Designing a minibinder against a carboxypeptidase-like regulatory domain-containing protein from Flavobacteriaceae

Target sequence: MTKTVFLLLLIVFPFYGWGQIQGTFVQDGYPYPMVKVYFEGISGKASSSFEGNFQLKIPQDSIPNHLIINYNGITLTVTDCPLENGETLDFGTFILPKFKQLTIEEYHALKRKNRKQCLPLYQGSNIVGYQLKNELEASKLQLYCDENKGVSNFIFDKKRNAFTTSWENFIHCN

Starting binder sequence: MSEEEPKKAIERAQQQLQVERAQGKLDPEEVRENVEKYVEYLKEHGYTELAEKLEKAYEEFLKSL

Modelled complex:
Amino acid sequence: MTKTVFLLLLIVFPFYGWGQIQGTFVQDGYPYPMVKVYFEGISGKASSSFEGNFQLKIPQDSIPNHLIINYNGITLTVTDCPLENGETLDFGTFILPKFKQLTIEEYHALKRKNRKQCLPLYQGSNIVGYQLKNELEASKLQLYCDENKGVSNFIFDKKRNAFTTSWENFIHCN
Amino acid sequence: MSEEEPKKAIERAQQQLQVERAQGKLDPEEVRENVEKYVEYLKEHGYTELAEKLEKAYEEFLKSL
């Protein structure tokens, strides 16, 4: 009797097989926690662990579109993700890009419209600088491409207010 | 193994929480769940002092809301 009930429960689980995507986020050689990952317009979000790992499952009846990666108020968008029902995609390790940083003095020297493109950098509860959300750190772009696939080809999309690339570029830096 | 990796991860998590609060996007239940996982991870790897510091920092962060 107990084995029969257990077997029925196992059979039911395959009917709820969801597509999923997984990977690991790092920056400057360290894991990056609390990176939010989700598909635009689909319920369900994942958050990276202390080791930078995440796993995102989506409902079987969903049609994935744009994969959203959000960290520190920065939004990256990956288009054309080829995730299928019951499939697991693993993009391996992705190095999160750094954005151009400003000192507090440089921030205050900006025109007001440009200051609106800045996000604060904290040490504890204190603001110690700013980063631009619309400009990658130029000195790091070539390094990312040479050592880590898929980072250098993000292009800022004003409509989305987010850096955007394709899935192919995201997993490869060709 | 050096304490630099877990200290860096804590620093990044705190940065994320501050930005989320400033943007009005903070989810208290999600934050609690993440902090509990981080504390558990630190204790499992022998970083008990860092785990206690993280718990205290989280309690102080909640008071600042």

The structures and binding changes described here were all predicted by computation, and none was measured.

Round 1. Q18R+L42F changed both binder helices. In the first, Gln18 lay against the target's Tyr122 and hydrogen-bonded to its Gly124 backbone; in the second, Leu42 touched the target's Phe50. The predicted effect on binding was unfavorable, and the starting design remained the running best. Both replacements kept those contacts, but the binder's Ile10 lost Phe50. The bulkier Phe42 may have crowded that spot, though Arg18 could also have been responsible.

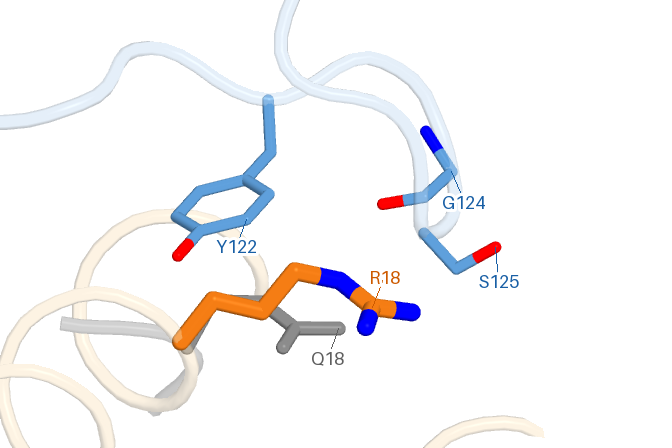
Q18R near the target's Tyr122, Gly124 and Ser125, with the old side chain gray, the new one orange and target residues blue. Throughout, dashed lines are the polar contacts of just the one model drawn; the description keeps to bonds found in a majority of the models.

Round 2. I10L+R12Q altered the first helix, where Ile10 touched the target's Phe50. Arg12 hydrogen-bonded to the target backbone at Gln27, Tyr30 and Pro31, and rested against Gln27, Tyr32 and Pro33. The pair appeared detrimental to predicted binding and was dropped. Leu10 still reached Phe50, while Gln12 traded the backbone bonds for a bond to Tyr32. Glutamine probably lacked the reach and hydrogen-bond donors needed to hold this loop.

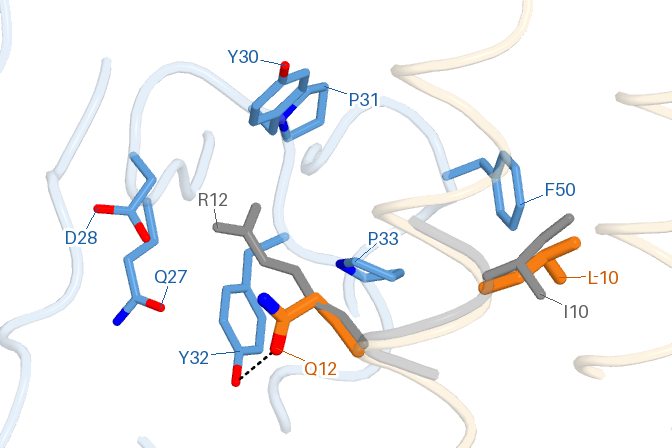
R12Q and I10L with the target's Gln27, Tyr30 to Pro33, and Phe50.

Round 3. R12H+E30S replaced the same arginine along with the second helix's Glu30, which formed a salt bridge with the target's Lys36. Predicted affinity fell below that of the running best, so neither was kept. His12 retained only the Pro31 backbone bond, and Ser30 made no lasting contact. Either loss could have mattered, but both rounds that removed Arg12 pointed toward a need for its long, hydrogen-bonding side chain.

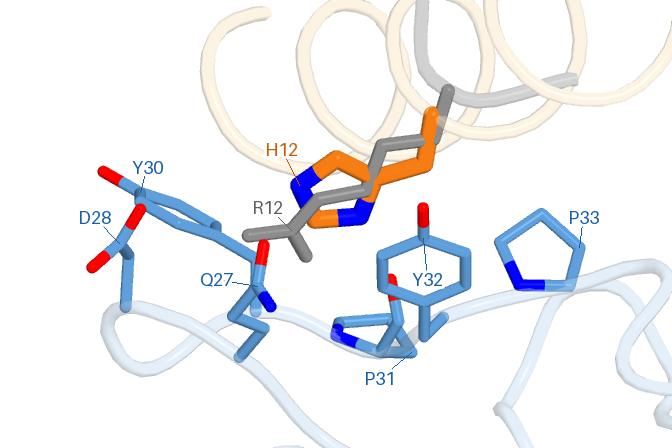
R12H beside the target's Gln27, Asp28 and Tyr30 to Pro33.

Round 4. L17V+Y41A shrank Leu17, which touched the target's Met34, and the second helix's Tyr41, which lay against the target's Phe50 and Glu51. The modelled complex appeared about as stable as the running best, which stayed in place. Val17 kept Met34, Ala41 made no steady contact, and the binder's Tyr38 lost its hold on the target's Met34 and Ser48. The contacts did not explain why these losses cost so little.

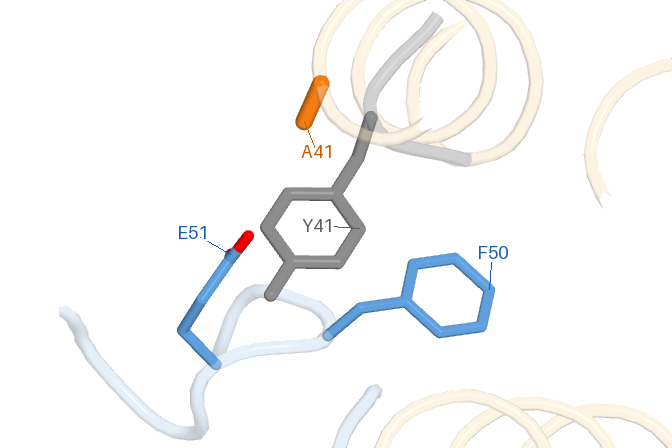
Y41A next to the target's Phe50 and Glu51.

Round 5. Q16N shortened a first-helix side chain that touched the target's Met34 and hydrogen-bonded to its Asn72 backbone. The prediction was favorable, and this design became the running best. Asn16 made the same contacts, so they offered no explanation. With one fewer methylene, asparagine may have given up less flexibility on settling into place.

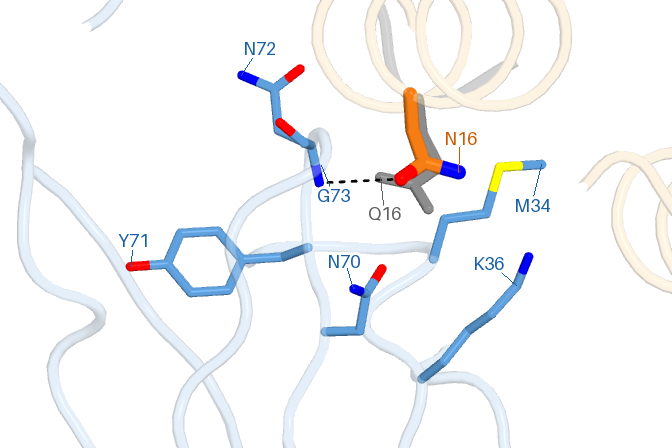
Q16N among the target's Met34, Lys36, Tyr71 and Asn72.

Round 6. Q18Y put an aromatic ring where Gln18 met the target's Tyr122 and bonded to the Gly124 backbone. It appeared inconsequential for predicted binding and was not adopted. Tyr18 lay across Tyr122, Gly124 and Ser125 without the hydrogen bond, so broader packing may have offset the lost polar contact.

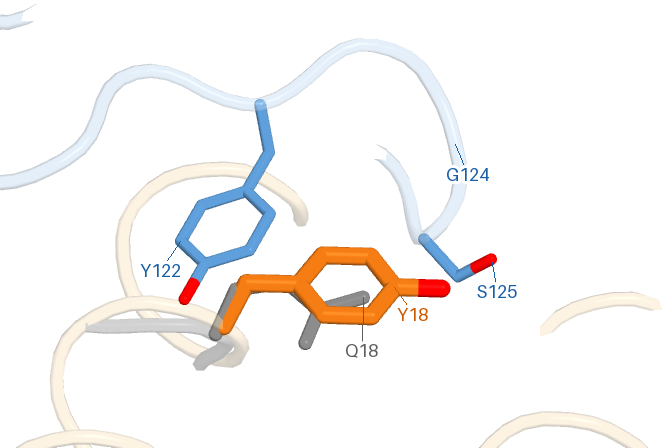
Q18Y alongside the target's Tyr122, Gly124 and Ser125.

Round 7. K8V+N34D replaced Lys8, which rested on the target's Tyr30, and the second helix's Asn34, which by then hydrogen-bonded to the target's Ser47. Predicted affinity improved over the running best, and both mutations were carried forward. Val8 and Asp34 kept those contacts, while the binder's Glu30 gained a salt bridge to the target's Lys45 and stopped packing against Lys36. A more negative binder may have suited these lysines, or valine may have suited the Tyr30 ring; the two mutations were not separated.

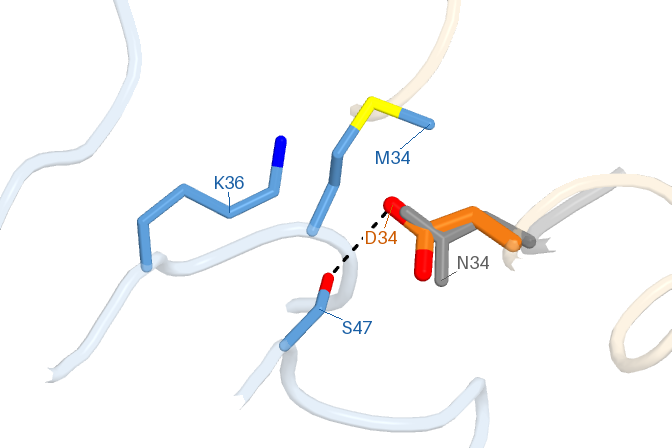
N34D with the target's Met34, Lys36 and Ser47.

Round 8. Y41I swapped the binder's ring against the target's Phe50 and Glu51 for a branched aliphatic side chain. The modelled complex appeared far less stable than the running best, and the mutation was discarded. Ile41 touched only Phe50. The binder's Pro6 picked up Phe50, but Ile10 lost it and Asn16 lost the target's Met34. Since alanine had been tolerated here in round 4, alongside L17V, losing the ring seemed an insufficient reason. Isoleucine's branching near the backbone may have disturbed how the helices sat.

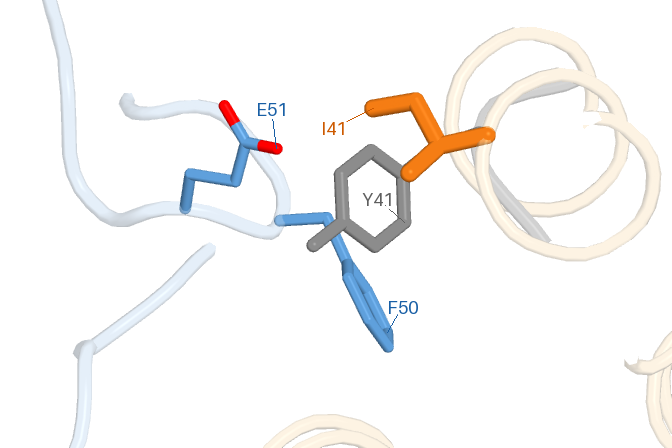
Y41I facing the target's Phe50 and Glu51.

Round 9. E20V removed the first-helix glutamate that formed a salt bridge with the target's Lys36. It had essentially no predicted effect, and Glu20 stayed. Val20 made no persistent contact, while the binder's Glu30 settled against Lys36 again. The bridge was probably worth little, as is common where charged groups are exposed to water.

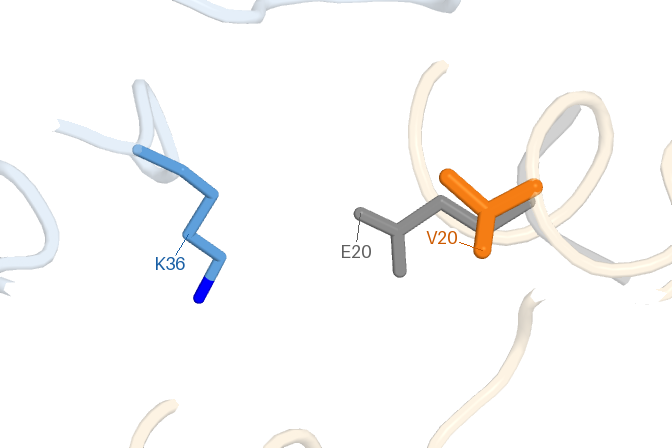
E20V near the target's Lys36.

Round 10. P6A+A9V changed the start of the first helix, where Pro6 only grazed the target's Phe50 and Ala9 touched Pro33 and Phe50. The pair appeared beneficial to predicted binding and joined the running best. Ala6 now packed against Phe50, and Val9 added the target's Pro31 to its contacts. The binder's Met1 also reached Phe50 and Glu51, and Tyr41 hydrogen-bonded to Glu51. Fuller coverage of this nonpolar patch was the likely reason, though neither mutation was tested alone.

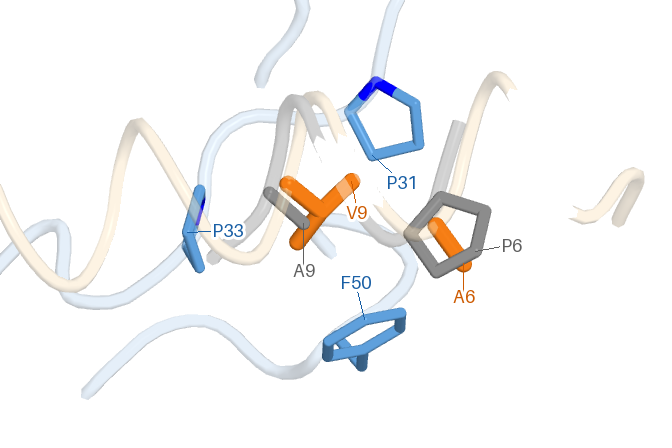
A9V and P6A with the target's Pro31, Pro33 and Phe50.

Round 11. E5T+Q15N altered two first-helix residues. Glu5 touched the target's Tyr30, while Gln15 packed against its Asn72, Leu121 and Tyr122 and hydrogen-bonded to Asn72 and the Pro120 and Tyr122 backbones. Predicted affinity was about level with the running best, which was kept. The shorter Asn15 held its bonds to Asn72 and Tyr122 but lost Pro120 and Leu121. Thr5 touched both Tyr30 and Pro31, and the binder's Glu4 bonded to Tyr30, which may have compensated.

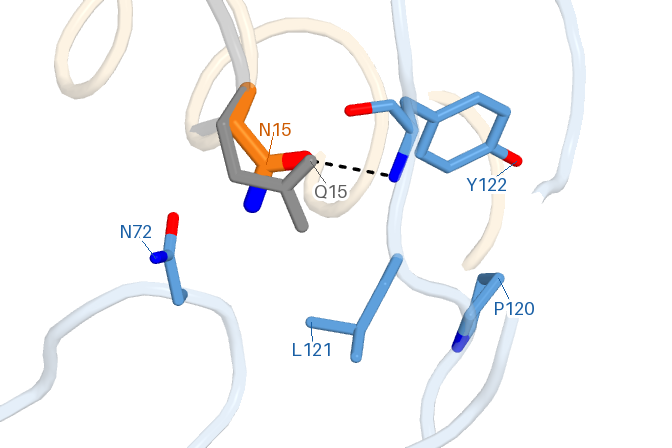
Q15N among the target's Asn72, Pro120, Leu121 and Tyr122.

Round 12. E5A+N16H trimmed Glu5, on the target's Tyr30, and enlarged Asn16, which touched Met34 and bonded to the Asn72 backbone. The modelled complex appeared as stable as the running best, and neither mutation was retained. Ala5 kept Tyr30, and His16 kept Met34 without the hydrogen bond, suggesting that bond was dispensable. The binder's Glu30 took over the salt bridge to the target's Lys36 from Glu20.

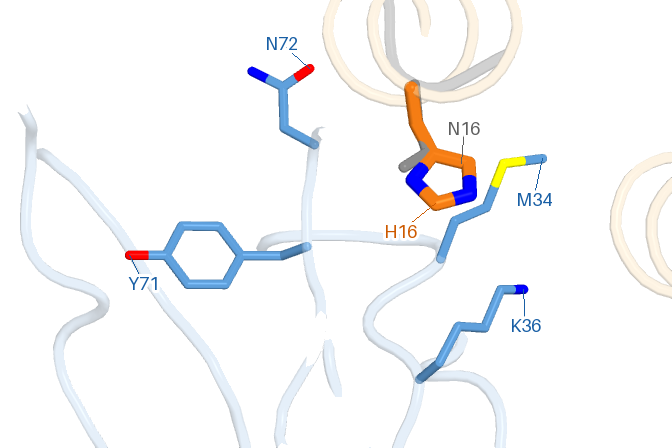
N16H with the target's Met34, Lys36, Tyr71 and Asn72.

Round 13. E5A+Q18Y combined mutations at Glu5, beside the target's Tyr30, and Gln18, beside its Tyr122 and Gly124. The prediction showed no appreciable effect, leaving the running best unchanged. Ala5 still met Tyr30, and Tyr18 again exchanged a hydrogen bond for packing across Gly124 and Ser125. Both positions seemed to accept quite different side chains.

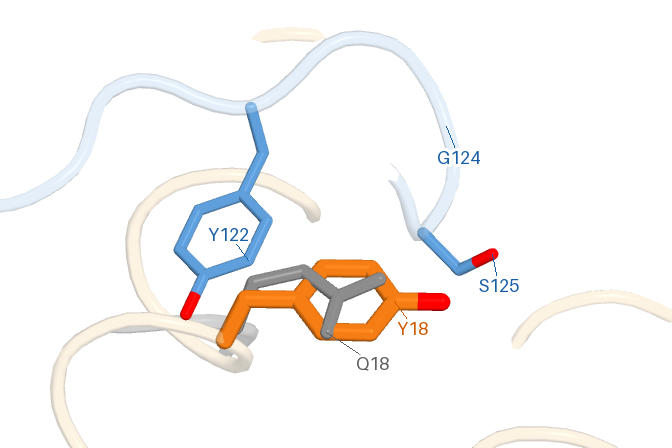
Q18Y next to the target's Tyr122, Gly124 and Ser125.

Round 14. Q18M+E20Q replaced the binder residues that bonded to the target's Gly124 backbone and paired with its Lys36, respectively. The combination appeared inconsequential for predicted binding and was set aside. Met18 lay against Tyr122 and Ser125, while Gln20 only brushed the target's Met34. The binder's Glu30 bridged to Lys36 and Asn16 bonded to the Met34 backbone, perhaps making up for the lost polar contacts.

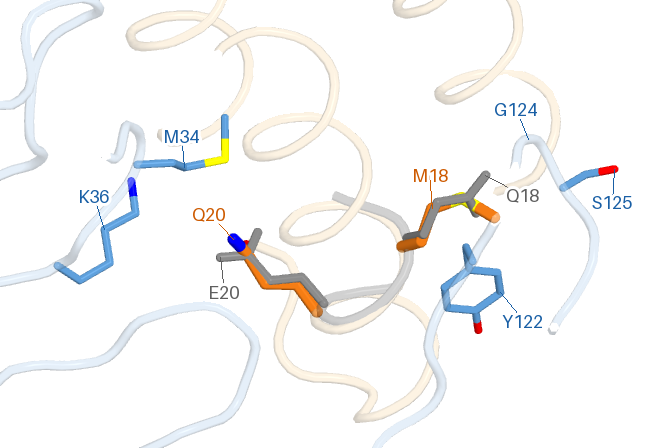
Q18M and E20Q with the target's Met34, Lys36, Tyr122, Gly124 and Ser125.

Round 15. V9A+N16Q restored two starting residues. Val9 had touched the target's Pro31, Pro33 and Phe50, and Asn16 its Met34 and the Asn72 backbone. Predicted affinity was diminished versus the running best, so Val9 and Asn16 stayed. Ala9 lost Pro31, Ala6 lost Phe50, and Glu20 lost its bridge to Lys36, although Gln16 added the target's Tyr71. The result agreed with rounds 5 and 10 without showing how much each reversal cost.

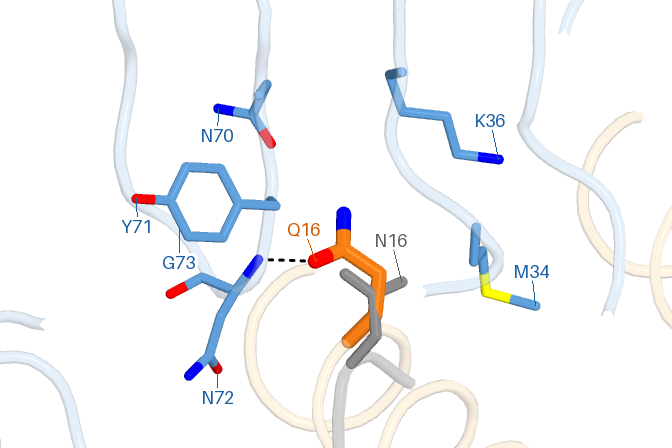
N16Q beside the target's Met34, Lys36, Tyr71 and Asn72.

Round 16. E30Q+D34N neutralized two acids on the second helix. Glu30 paired with the target's Lys45, and Asp34 touched the target's Met34 and bonded to Ser47. The modelled complex appeared about as stable as the running best, which stood. Asn34 kept both contacts, while Gln30 merely skimmed Lys36 and Ser47. These charges therefore seemed optional, hinting that round 7 may have owed more to Val8.

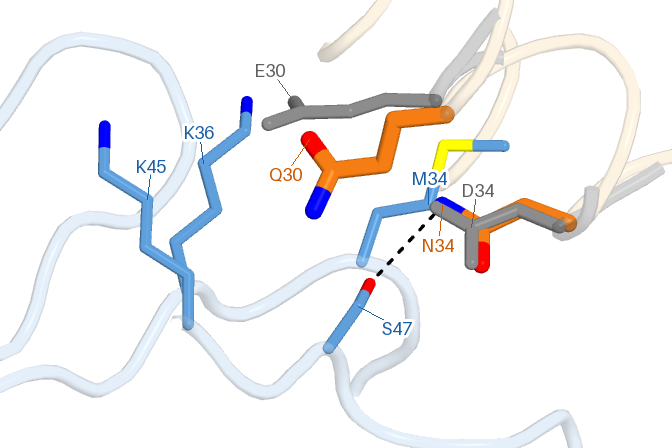
D34N and E30Q with the target's Met34, Lys36, Lys45 and Ser47.

Round 17. E5M+Q15N revisited Glu5, on the target's Tyr30, and Gln15, with its network to Asn72 and Pro120 through Tyr122. There was effectively no predicted change, and the pair was not taken up. Met5 kept Tyr30, but Asn15 held only the bond to the Tyr122 backbone. New contacts elsewhere, including the binder's Ala13 with the target's Pro33, may have compensated, or much of that network may have mattered little.

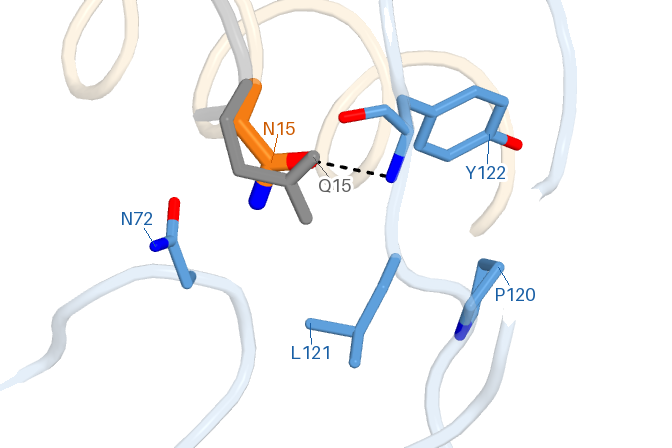
Q15N near the target's Asn72, Pro120, Leu121 and Tyr122.

Round 18. V19T+E20Q changed first-helix neighbors: Val19, which packed against the target's Asn72 and Tyr122, and Glu20, the partner of Lys36. The pair appeared detrimental to predicted binding and was dropped. Thr19 gained a hydrogen bond to Asn72 but lost Tyr122, Gln20 lost the salt bridge, and the binder's Gln15 lost its bond to Pro120. Because E20Q had been tolerated in round 14, the likelier cause was placing threonine's hydroxyl at a site suited to nonpolar packing.

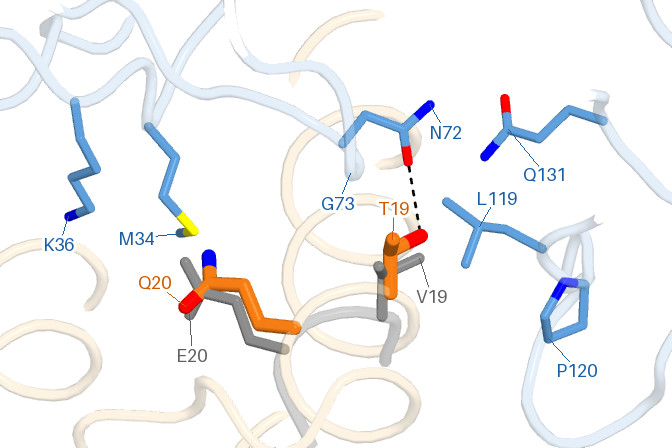
V19T and E20Q with the target's Met34, Lys36, Asn72, Leu119 and Pro120.

The best design overall came from round 10 and carried P6A+K8V+A9V+Q16N+N34D. It was predicted to bind far better than the starting design, with a confidently modelled interface.

Final binder sequence: MSEEEAKVVIERAQQNLQVERAQGKLDPEEVREDVEKYVEYLKEHGYTELAEKLEKAYEEFLKSL

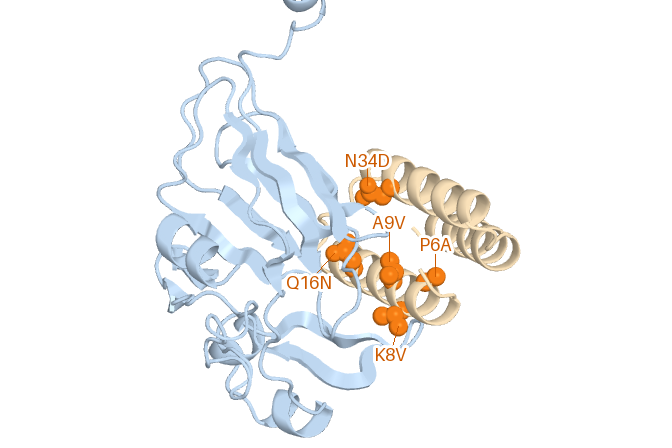
The final complex, with the target pale blue, the binder pale orange and side chains that differ from the start as orange spheres.

For this target, the predictions favored close nonpolar coverage of its Tyr30, Pro31, Pro33 and Phe50. The binder supplied this with compact Ala6, Val8 and Val9, supported around Phe50 by Ile10, Tyr38, Tyr41 and Leu42. They also favored arginine at binder position 12 to grip the target's loop backbone, asparagine over glutamine at 16 beside Met34 and Asn72, and a nonpolar valine at 19 against Tyr122. Of these preferences, only the one at 16 rested on a single mutation.

Binder positions 5, 15, 18 and 20 accepted alternatives, and the salt bridges to the target's Lys36 and Lys45 seemed individually expendable. The predictions argued most clearly against isoleucine at 41. On the weaker evidence of paired mutations, they also argued against replacing Arg12 with a shorter side chain, making position 19 polar, or combining Arg18 with Phe42.